Side-chain swaps in a minibinder against TsaE

The target was TsaE, a bacterial protein involved in making the tRNA modification threonylcarbamoyladenosine. The site spanned parts of its helices, strands and loops, and a 76-residue minibinder lay against it with two helices. All structures and binding effects reported here were computed, and none was measured.

Target sequence: MIQITTRSADETLELGEKIGARLIAGDLILLFGDLGAGKTCLTQGICQGVGLEKEAYIRSPTFTLINEYHAKIPIFHVDLYRLEEEAEIINLGLEEIIYSPAVTIIEWSEKLKSEKNSNEFKYGIQDRLEIHISSKNETLREFTLLPVNLSPREPSLFPLL

Starting binder sequence: MSLEEQIEEIEEALARIDRLMEYSKKYAEEQKQKMATDPDAERQYQKLMRGYPLFARRYKELEELLEEVRRAKAAQ

In silico complex, binder last:
């Protein structure tokens, strides 16, 4: 578990790029945090680090729930903010995306927690990077990075951490 | 959501699974060739193997749902 603080959107973007550069096909990134905490900015950085062109525009898929981007690796950006029922997840095909060789980034991953056990996730999610984002003020953001079941890669994901 | 809109969403989901399955097969072969020397490749290969039954089951479920919704639309 590693904590990192950023002081601007540019620093958050740079953090995302460092994270994305270490990701490989099939990696699942779960984002947690309140509205406006910087999830979409971080996601843009992550996508750039994976290899998406910097001119490509990342938008939150709040209404569409899933946006697909095509770098050298397929990238799925998922936003569960408006998710009201579990049946909507099933109809979207989210489970298939999670187990695919894409890099998948899910905003509002709180909605994937098991109702019976908040320490577990739906759909058998085990291998993941959790990023918990806290807004301390208008410019400061604190990121808690928690790799889960990613050995032997865990040291190599965050060599500066 | 109209029945026509439901059909379009299901067709999009099926097409997405087809693309992912095609990419997954290619990616799995690439990882298999590297497994002896790359622990990350072995881990990725094992994750893909765990996912294939899920892809197949979900694809079949969506096909059955699509047929059901198409029948409902035809009965209008």
């Amino acid at each position: 578990m590693i904590q990192i603080t950023t002081r601007s959107a540019d620093e958050t973007l740079e953090l995302g790029e460092k994270i994305g550069a270490r990701l490989i096909a099939g990696d699942l990134i779960l984002l947690f945090g309140d509205l406006g905490a910087g999830k979409t900015c971080l996601t843009q950085g992550i996508c750039q680090g994976v290899g998406l062109e910097k001119e490509a525009y990342i938008r939150s898929p709040t209404f569409t729930l899933i946006n697909e981007y095509h770098a050298k690796i397929p990238i799925f950006h998922v936003d569960l903010y408006r998710l009201e029922e579990e049946a909507e997840i099933i109809n979207l095909g989210l489970e298939e995306i999670i187990y695919s060789p894409a890099v998948t980034i899910i905003e509002w991953s709180e909605k994937l927690k098991s109702e019976k056990n908040s320490n577990e996730f739906k759909y058998g999610i085990q291998d993941r990077l959790e990023i918990h984002i806290s807004s301390k003020n208008e410019t400061l953001r604190e990121f808690t990075l928690l790799p889960v079941n990613l050995s032997p890669r865990e040291p190599s994901l965050f060599p500066l951490l | 959501m109209s029945l026509e809109e439901q059909i379009e969403e299901i067709e999009e989901a099926l097409a997405r699974i087809d693309r992912l399955m095609e990419y997954s097969k290619k990616y799995a072969e690439e990882q298999k060739q590297k497994m002896a020397t790359d622990p990350d490749a072995e881990r990725q290969y094992q994750k893909l193997m765990r996912g294939y039954p899920l892809f197949a089951r979900r694809y079949k479920e969506l096909e059955e749902l699509l047929e059901e919704v198409r029948r409902a639309k035809a009965a209008q």

Every swap was made in the binder. Each trial was built on, and compared with, the working design, meaning the best design up to that point.

1. The first trial put serine in place of Arg16 and glutamate in place of Lys47. Arg16, on the first helix, had rested on the target's Phe76 and hydrogen-bonded to its Leu92 backbone. Lys47, on the second, had bonded to the target's Gly26 backbone. The call for this pair was that predicted binding went down, and neither swap was kept. The variant could not be placed reliably on the target. Serine is short and glutamate cannot donate a hydrogen bond to a backbone carbonyl, so either could have been responsible.

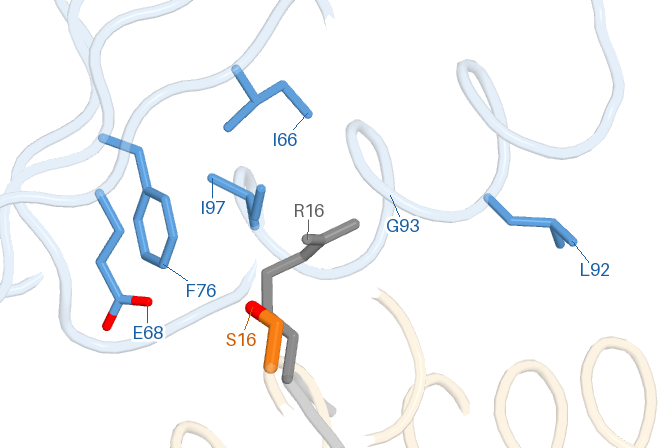
Serine in place of Arg16 near the target's Phe76 and Leu92, with the old side chain gray, the new one orange and target residues blue. Only one of the repeated predictions is pictured each time, with dashes for its possible hydrogen bonds; the description keeps to bonds found in a majority of the models.

2. Valine went in place of Leu20 and lysine in place of Arg43. Leu20 had touched the target's Phe76, Ile97 and Ser100, while Arg43 had paired with its Asp127 and bonded to its backbone at Asn149 and Ser151. The variant was computed as likely tighter and became the working design. Val20 gave up Ile97, Lys43 kept the backbone bonds without the salt bridge, and the binder's Tyr23 gained a hydrogen bond to the target's Glu68. Smaller side chains may have let the helices settle better, but neither swap could be credited alone.

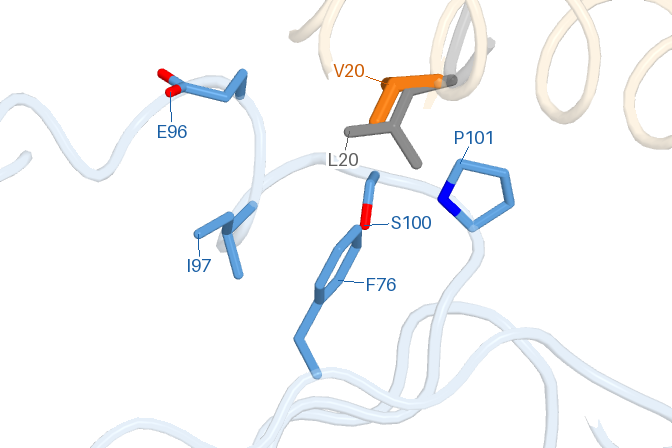
Valine in place of Leu20, with the target's Phe76, Ile97 and Ser100.

3. Histidine was put in place of Lys43, which had bonded to the target's Asn149 and Ser151 backbone, and methionine in place of Arg57, which had formed a salt bridge with the target's Glu95. In prediction the mutant looked about even with the working design, and it was not adopted. His43 bonded to the target's Asp127 and Asn149 and touched its Pro152, while Met57 found no lasting partner. The binder's Arg58 lost its salt bridge to the target's Glu96, but the binder's Arg50 gained one to the target's Asp127. Gains and losses may have cancelled.

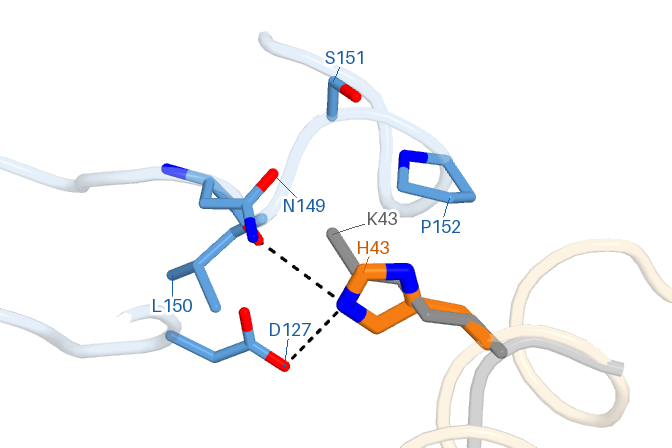
Histidine in place of Lys43, with the target's Asp127, Asn149 and Pro152.

4. This trial combined threonine in place of Lys43, the partner of the target's Asn149 and Ser151 backbone, with phenylalanine in place of Leu54, which had lain against the target's Glu95 and Tyr99. Where these swaps were made, predicted affinity fell sharply, and both were dropped. No dependable binding pose emerged. Threonine may have been too short to reach the target loop, or the rigid ring too bulky for the leucine's space.

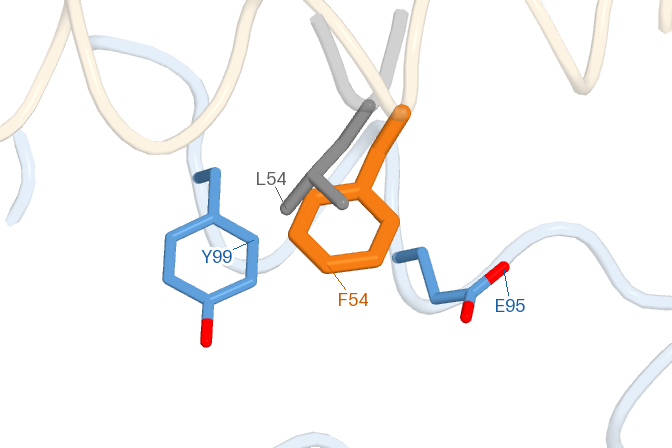
Phenylalanine in place of Leu54, with the target's Glu95 and Tyr99.

5. Glutamate was tried in place of Arg19, a first-helix residue that had formed a salt bridge with the target's Glu68. The call was a large drop in predicted binding, so Arg19 stayed. The variant had no reliable placement. The likely cause was that charge reversal turned an attraction to that glutamate into a repulsion.

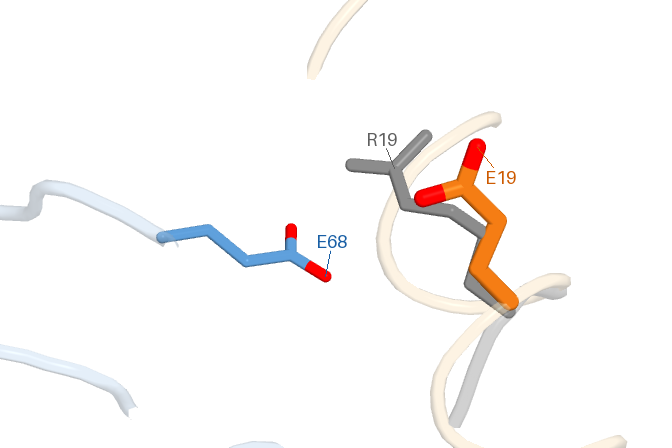
Glutamate in place of Arg19 beside the target's Glu68, with the variant laid onto the earlier design's pose.

6. Tryptophan went in place of Asp40, which had only grazed the target's Pro152 and Arg153 from the second helix. The variant was computed as likely tighter and was carried forward. Trp40 lay against the target's Ile24, Leu150, Pro152 and Arg153. The binder's Lys43 also gained a salt bridge to the target's Asp127, and its Lys47 a bond to the target's Ile98 backbone. The broad ring probably covered a largely nonpolar patch that aspartate had left exposed.

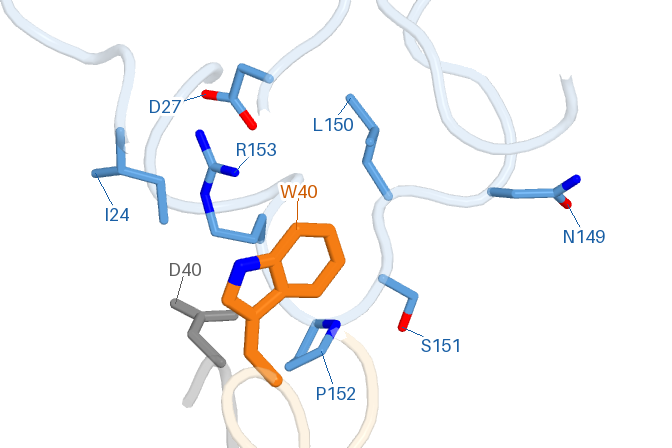
Tryptophan in place of Asp40, with the target's Ile24, Leu150, Pro152 and Arg153.

7. Histidine was put in place of Lys43 by itself. The lysine had by then been pairing with the target's Asp127 and bonding to its Asn149 backbone. In the model the mutant looked neither better nor worse, and lysine was retained. His43 touched and hydrogen-bonded to the same aspartate, while the binder's Trp40 lost the target's Ile24. A hydrogen-bond donor able to reach the aspartate appeared to serve about as well as a full positive charge.

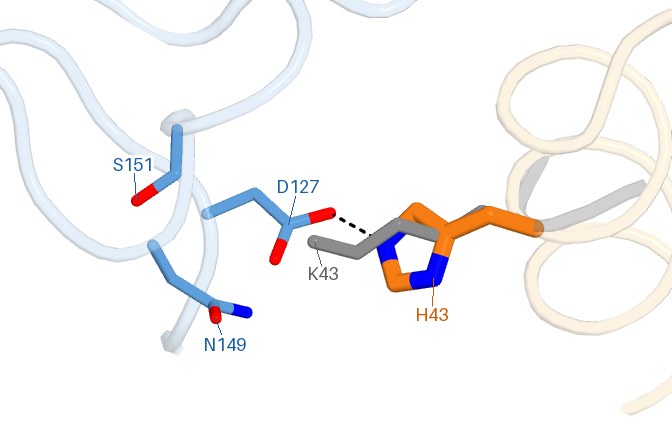
Histidine in place of Lys43, with the target's Asp127, Asn149 and Ser151.

8. Isoleucine went in place of Lys47 and phenylalanine in place of Arg50. Lys47 had bonded to the target's Ile98 backbone and leaned on its Tyr99, which Arg50 had only brushed. With these swaps, modelled affinity dropped steeply, and neither was kept. The complex could not be modelled with confidence. Losing the backbone bond, or positive charge near the target's Asp127, could have contributed, but the swaps were not separated.

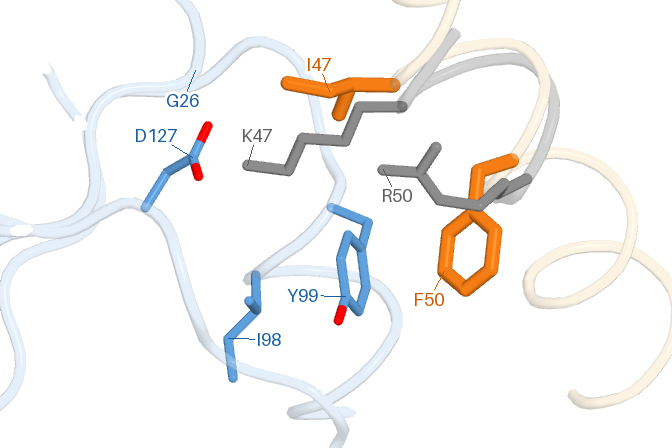
Isoleucine in place of Lys47 and phenylalanine in place of Arg50, with the target's Ile98, Tyr99 and Asp127.

9. Tryptophan was tried in place of Tyr23, on the first helix. The tyrosine had hydrogen-bonded to the target's Glu68 and His70 and rested on its Pro74 and Pro101. The call was that predicted binding went up, and the variant became the working design. Trp23 gave up those bonds but covered the target's His70, Pro74, Phe76 and Pro101. Wider contact with these ring-shaped side chains apparently outweighed both the lost bonds and the loss of the salt bridge from the binder's Arg58 to the target's Glu96.

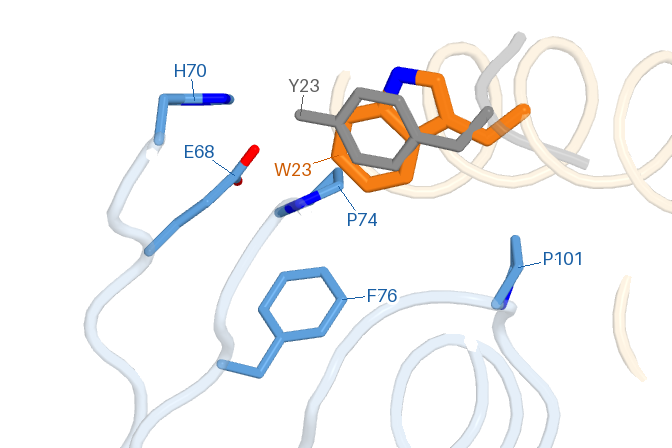
Tryptophan in place of Tyr23, with the target's His70, Pro74, Phe76 and Pro101.

10. Isoleucine went in place of Arg58, which had reached from the second helix to bond with the target's Asn91 backbone. The variant was computed as likely looser than the working design and was set aside. Ile58 touched the target's Glu95, and the binder's Glu9 came against the target's Phe63. A nonpolar side chain probably suited the surroundings of the target's Glu95 and Glu96 less well than a long, positive hydrogen-bond donor.

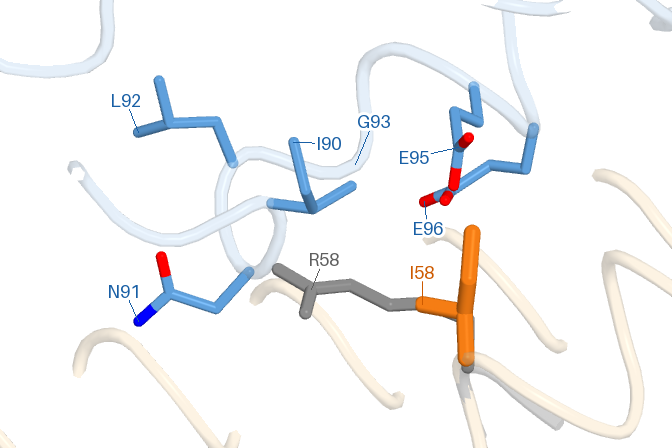
Isoleucine in place of Arg58, with the target's Asn91, Glu95 and Glu96.

11. Threonine was put in place of Ser2, a loop residue with no persistent target contact, and isoleucine in place of Arg16, which had rested on the target's Phe76 and paired with its Glu96. In prediction the mutant looked like a long step backward, and it was discarded. Thr2 remained free, and Ile16 kept the phenylalanine contact without the salt bridge. The binder's Ile17, Val20 and Trp23 each lost contact, despite gains along the second helix. Suspicion fell on position 16, although this trial did not isolate it.

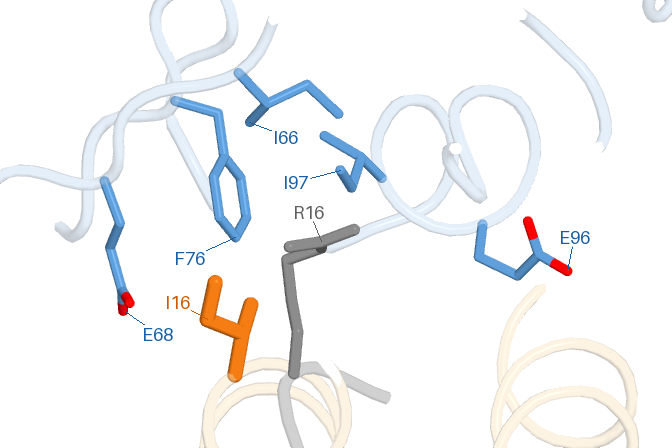
Isoleucine in place of Arg16, with the target's Phe76, Glu96 and Ile97.

12. Tyrosine went in place of Leu62, a second-helix residue that had not held on to the target. Where this swap was made, predicted affinity was preserved, and the working design stayed as it was. Tyr62 lay against the target's Leu92 and Glu96 and hydrogen-bonded to its Glu96 and Gly93 backbone. The binder's Arg58 also regained its salt bridge to that glutamate. The contacts did not explain why no gain followed.

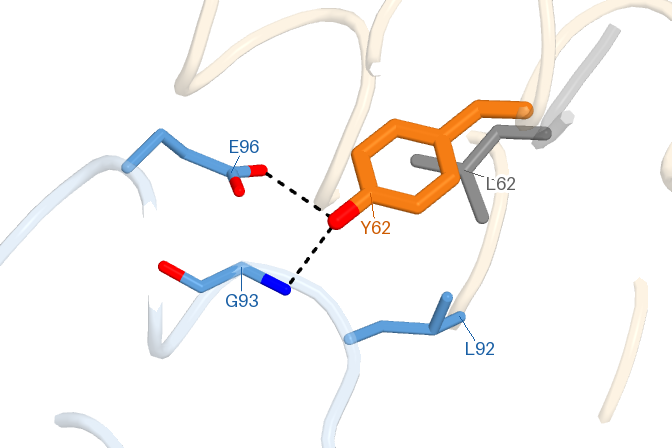
Tyrosine in place of Leu62, with the target's Leu92, Gly93 and Glu96.

13. Isoleucine was tried alone in place of Arg16, the partner of the target's Phe76 and Glu96. The call was that predicted binding went far down, so arginine was kept. Ile16 touched the target's Glu68 and Phe76 but could form no salt bridge, and the binder's Ile17 lost the target's Glu96. This swap was therefore sufficient to account for trial 11. Arginine probably suited the spot because its stem could lie on the aromatic ring while its tip reached polar groups.

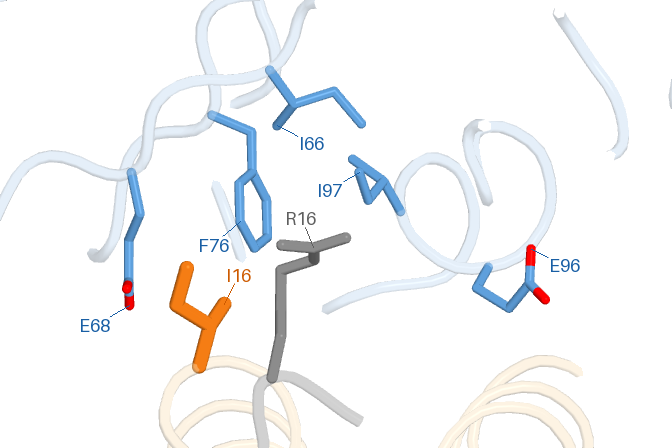
Isoleucine in place of Arg16, with the target's Glu68, Phe76 and Glu96.

14. Leucine went in place of Trp23, which had covered the target's His70, Pro74, Phe76 and Pro101. The variant was computed as likely looser and was not adopted. Leu23 reached only the prolines. Together with trial 9, this suggested that the position rewarded a broad aromatic surface, and that nonpolar character alone was insufficient.

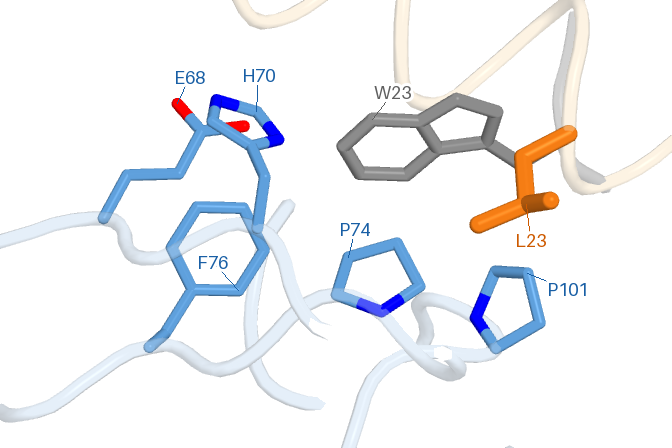
Leucine in place of Trp23, with the target's His70, Pro74, Phe76 and Pro101.

15. Lysine was put in place of Gln33, a first-helix residue without a regular partner on the target. In the model the mutant looked no different in binding, and it was not carried forward. Lys33 also made no lasting contact, so its added charge was presumably too remote to matter.

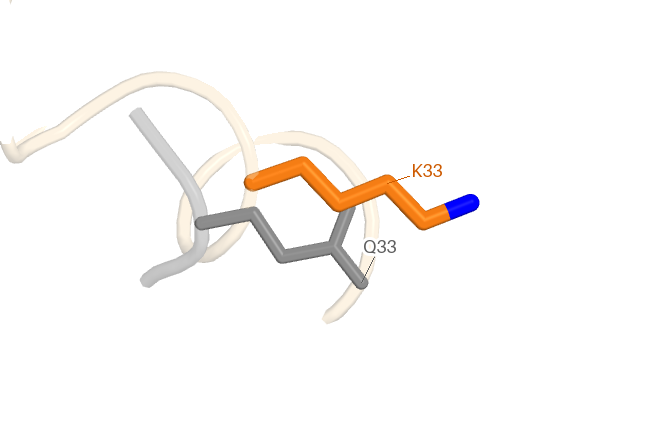
Lysine in place of Gln33, with no target residue close enough to be drawn.

16. Glutamine went in place of Leu54, which had lain against the target's Glu95 and Tyr99. With this swap, predicted affinity slipped, and leucine was retained. Gln54 hydrogen-bonded to the glutamate but left the tyrosine, and small gains elsewhere did not compensate. An exposed hydrogen bond, competing with water, was probably worth less than nonpolar contact with the ring.

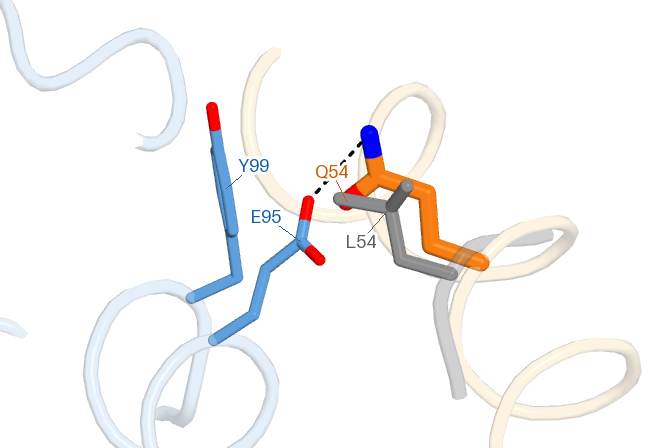
Glutamine in place of Leu54, with the target's Glu95 and Tyr99.

17. Lysine was put in place of Arg70 and alanine in place of Arg71. Neither arginine, late in the second helix, had engaged the target. The call was that predicted binding stayed flat, and the swaps were not kept. The new side chains were likewise unengaged, consistent with positions outside the interface.

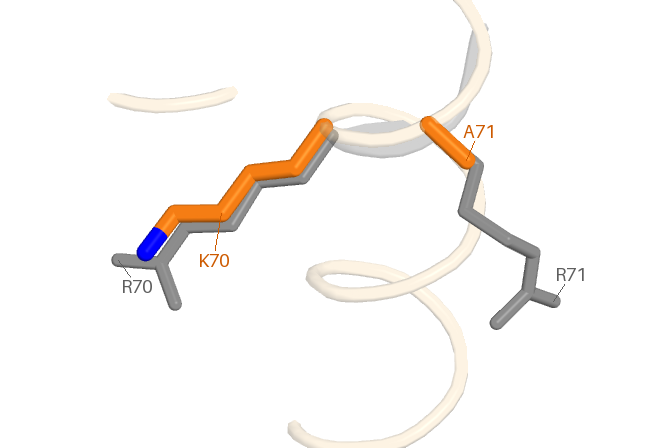
Lysine in place of Arg70 and alanine in place of Arg71, with no target residue near enough to be drawn.

18. Glutamine went in place of Val20, which had touched the target's Phe76 and Ser100, and leucine in place of Phe55, which had rested on its Glu96 and Tyr99. The variant was computed as likely much looser and was dropped. Gln20 bonded to the target's Glu96 backbone but lost Ser100, Leu55 lost Tyr99, and the binder's Ile17 lost the target's Glu96. Burying a polar amide or removing an aromatic ring could each have been costly.

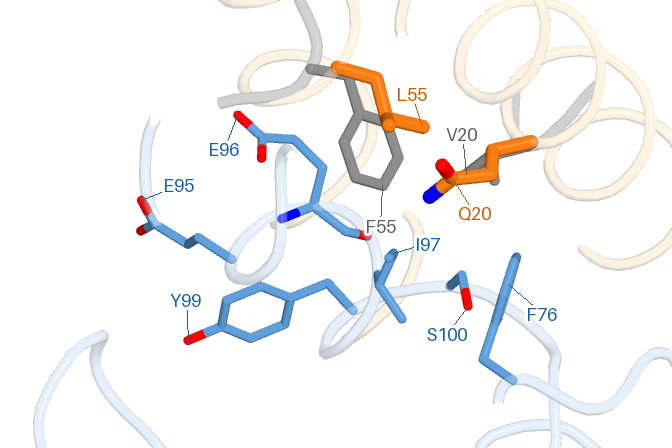
Glutamine in place of Val20 and leucine in place of Phe55, with the target's Phe76, Glu96, Tyr99 and Ser100.

19. Isoleucine was put in place of Glu9, on the first helix, and tyrosine in place of Leu62. Neither old residue had kept steady contact with the target. In prediction the mutant looked like an improvement, and both swaps were adopted. Ile9 settled against the target's Phe63, Thr64 and Ile89, and Tyr62 repeated its contacts from trial 12. The binder's Met1, Gln6 and Ile10 came against the target's Ile90, Ile89 and Leu92, respectively. Because the tyrosine alone had been neutral, the gain probably came from isoleucine meeting this nonpolar patch, though it may have needed both swaps.

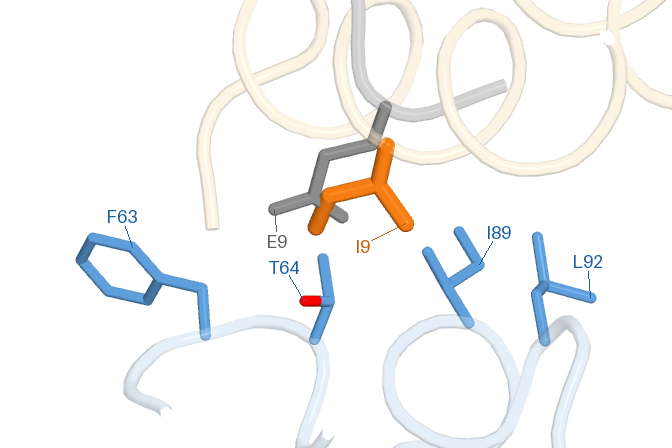
Isoleucine in place of Glu9, with the target's Phe63, Thr64, Ile89 and Leu92.

The design from trial 19 was the best overall. It carried Ile9, Val20, Trp23, Trp40, Lys43 and Tyr62, had a confidently modelled interface, and was predicted to bind far better than the starting design.

Final binder sequence: MSLEEQIEIIEEALARIDRVMEWSKKYAEEQKQKMATDPWAEKQYQKLMRGYPLFARRYKEYEELLEEVRRAKAAQ

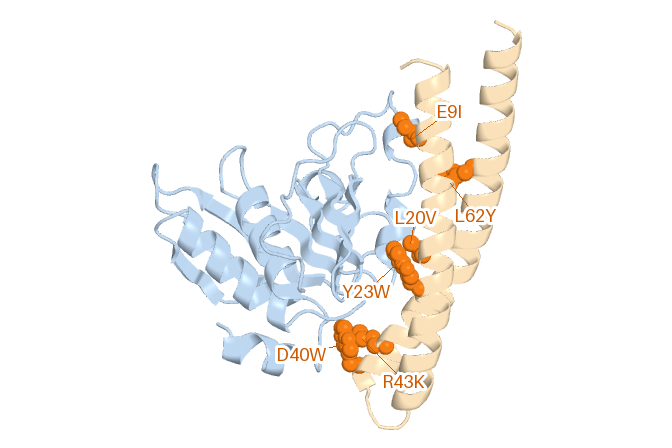
The whole final complex, with the target pale blue, the binder pale orange and the side chains that differ from the start as orange spheres.

The predictions favored covering the target's nonpolar patches with well-fitted side chains. Tryptophan at binder position 23 suited the target's His70, Pro74, Phe76 and Pro101, and tryptophan at 40 suited its Ile24, Leu150 and Pro152. Leucine at 54 suited the target's Tyr99. On less direct evidence, they favored isoleucine at 9 against the target's Phe63 and Ile89, a compact nonpolar residue at 20 and phenylalanine at 55.

Around the target's acidic residues and exposed backbone, the predictions favored hydrogen-bond donors with reach: arginine at binder positions 16, 19 and 58, lysine or histidine at 43, and probably lysine at 47. They disfavored an acid at 19 facing the target's Glu68, isoleucine at 16 or 58, leucine at 23 and glutamine at 54. The swaps at 33, 70 and 71, away from the target, brought no predicted benefit.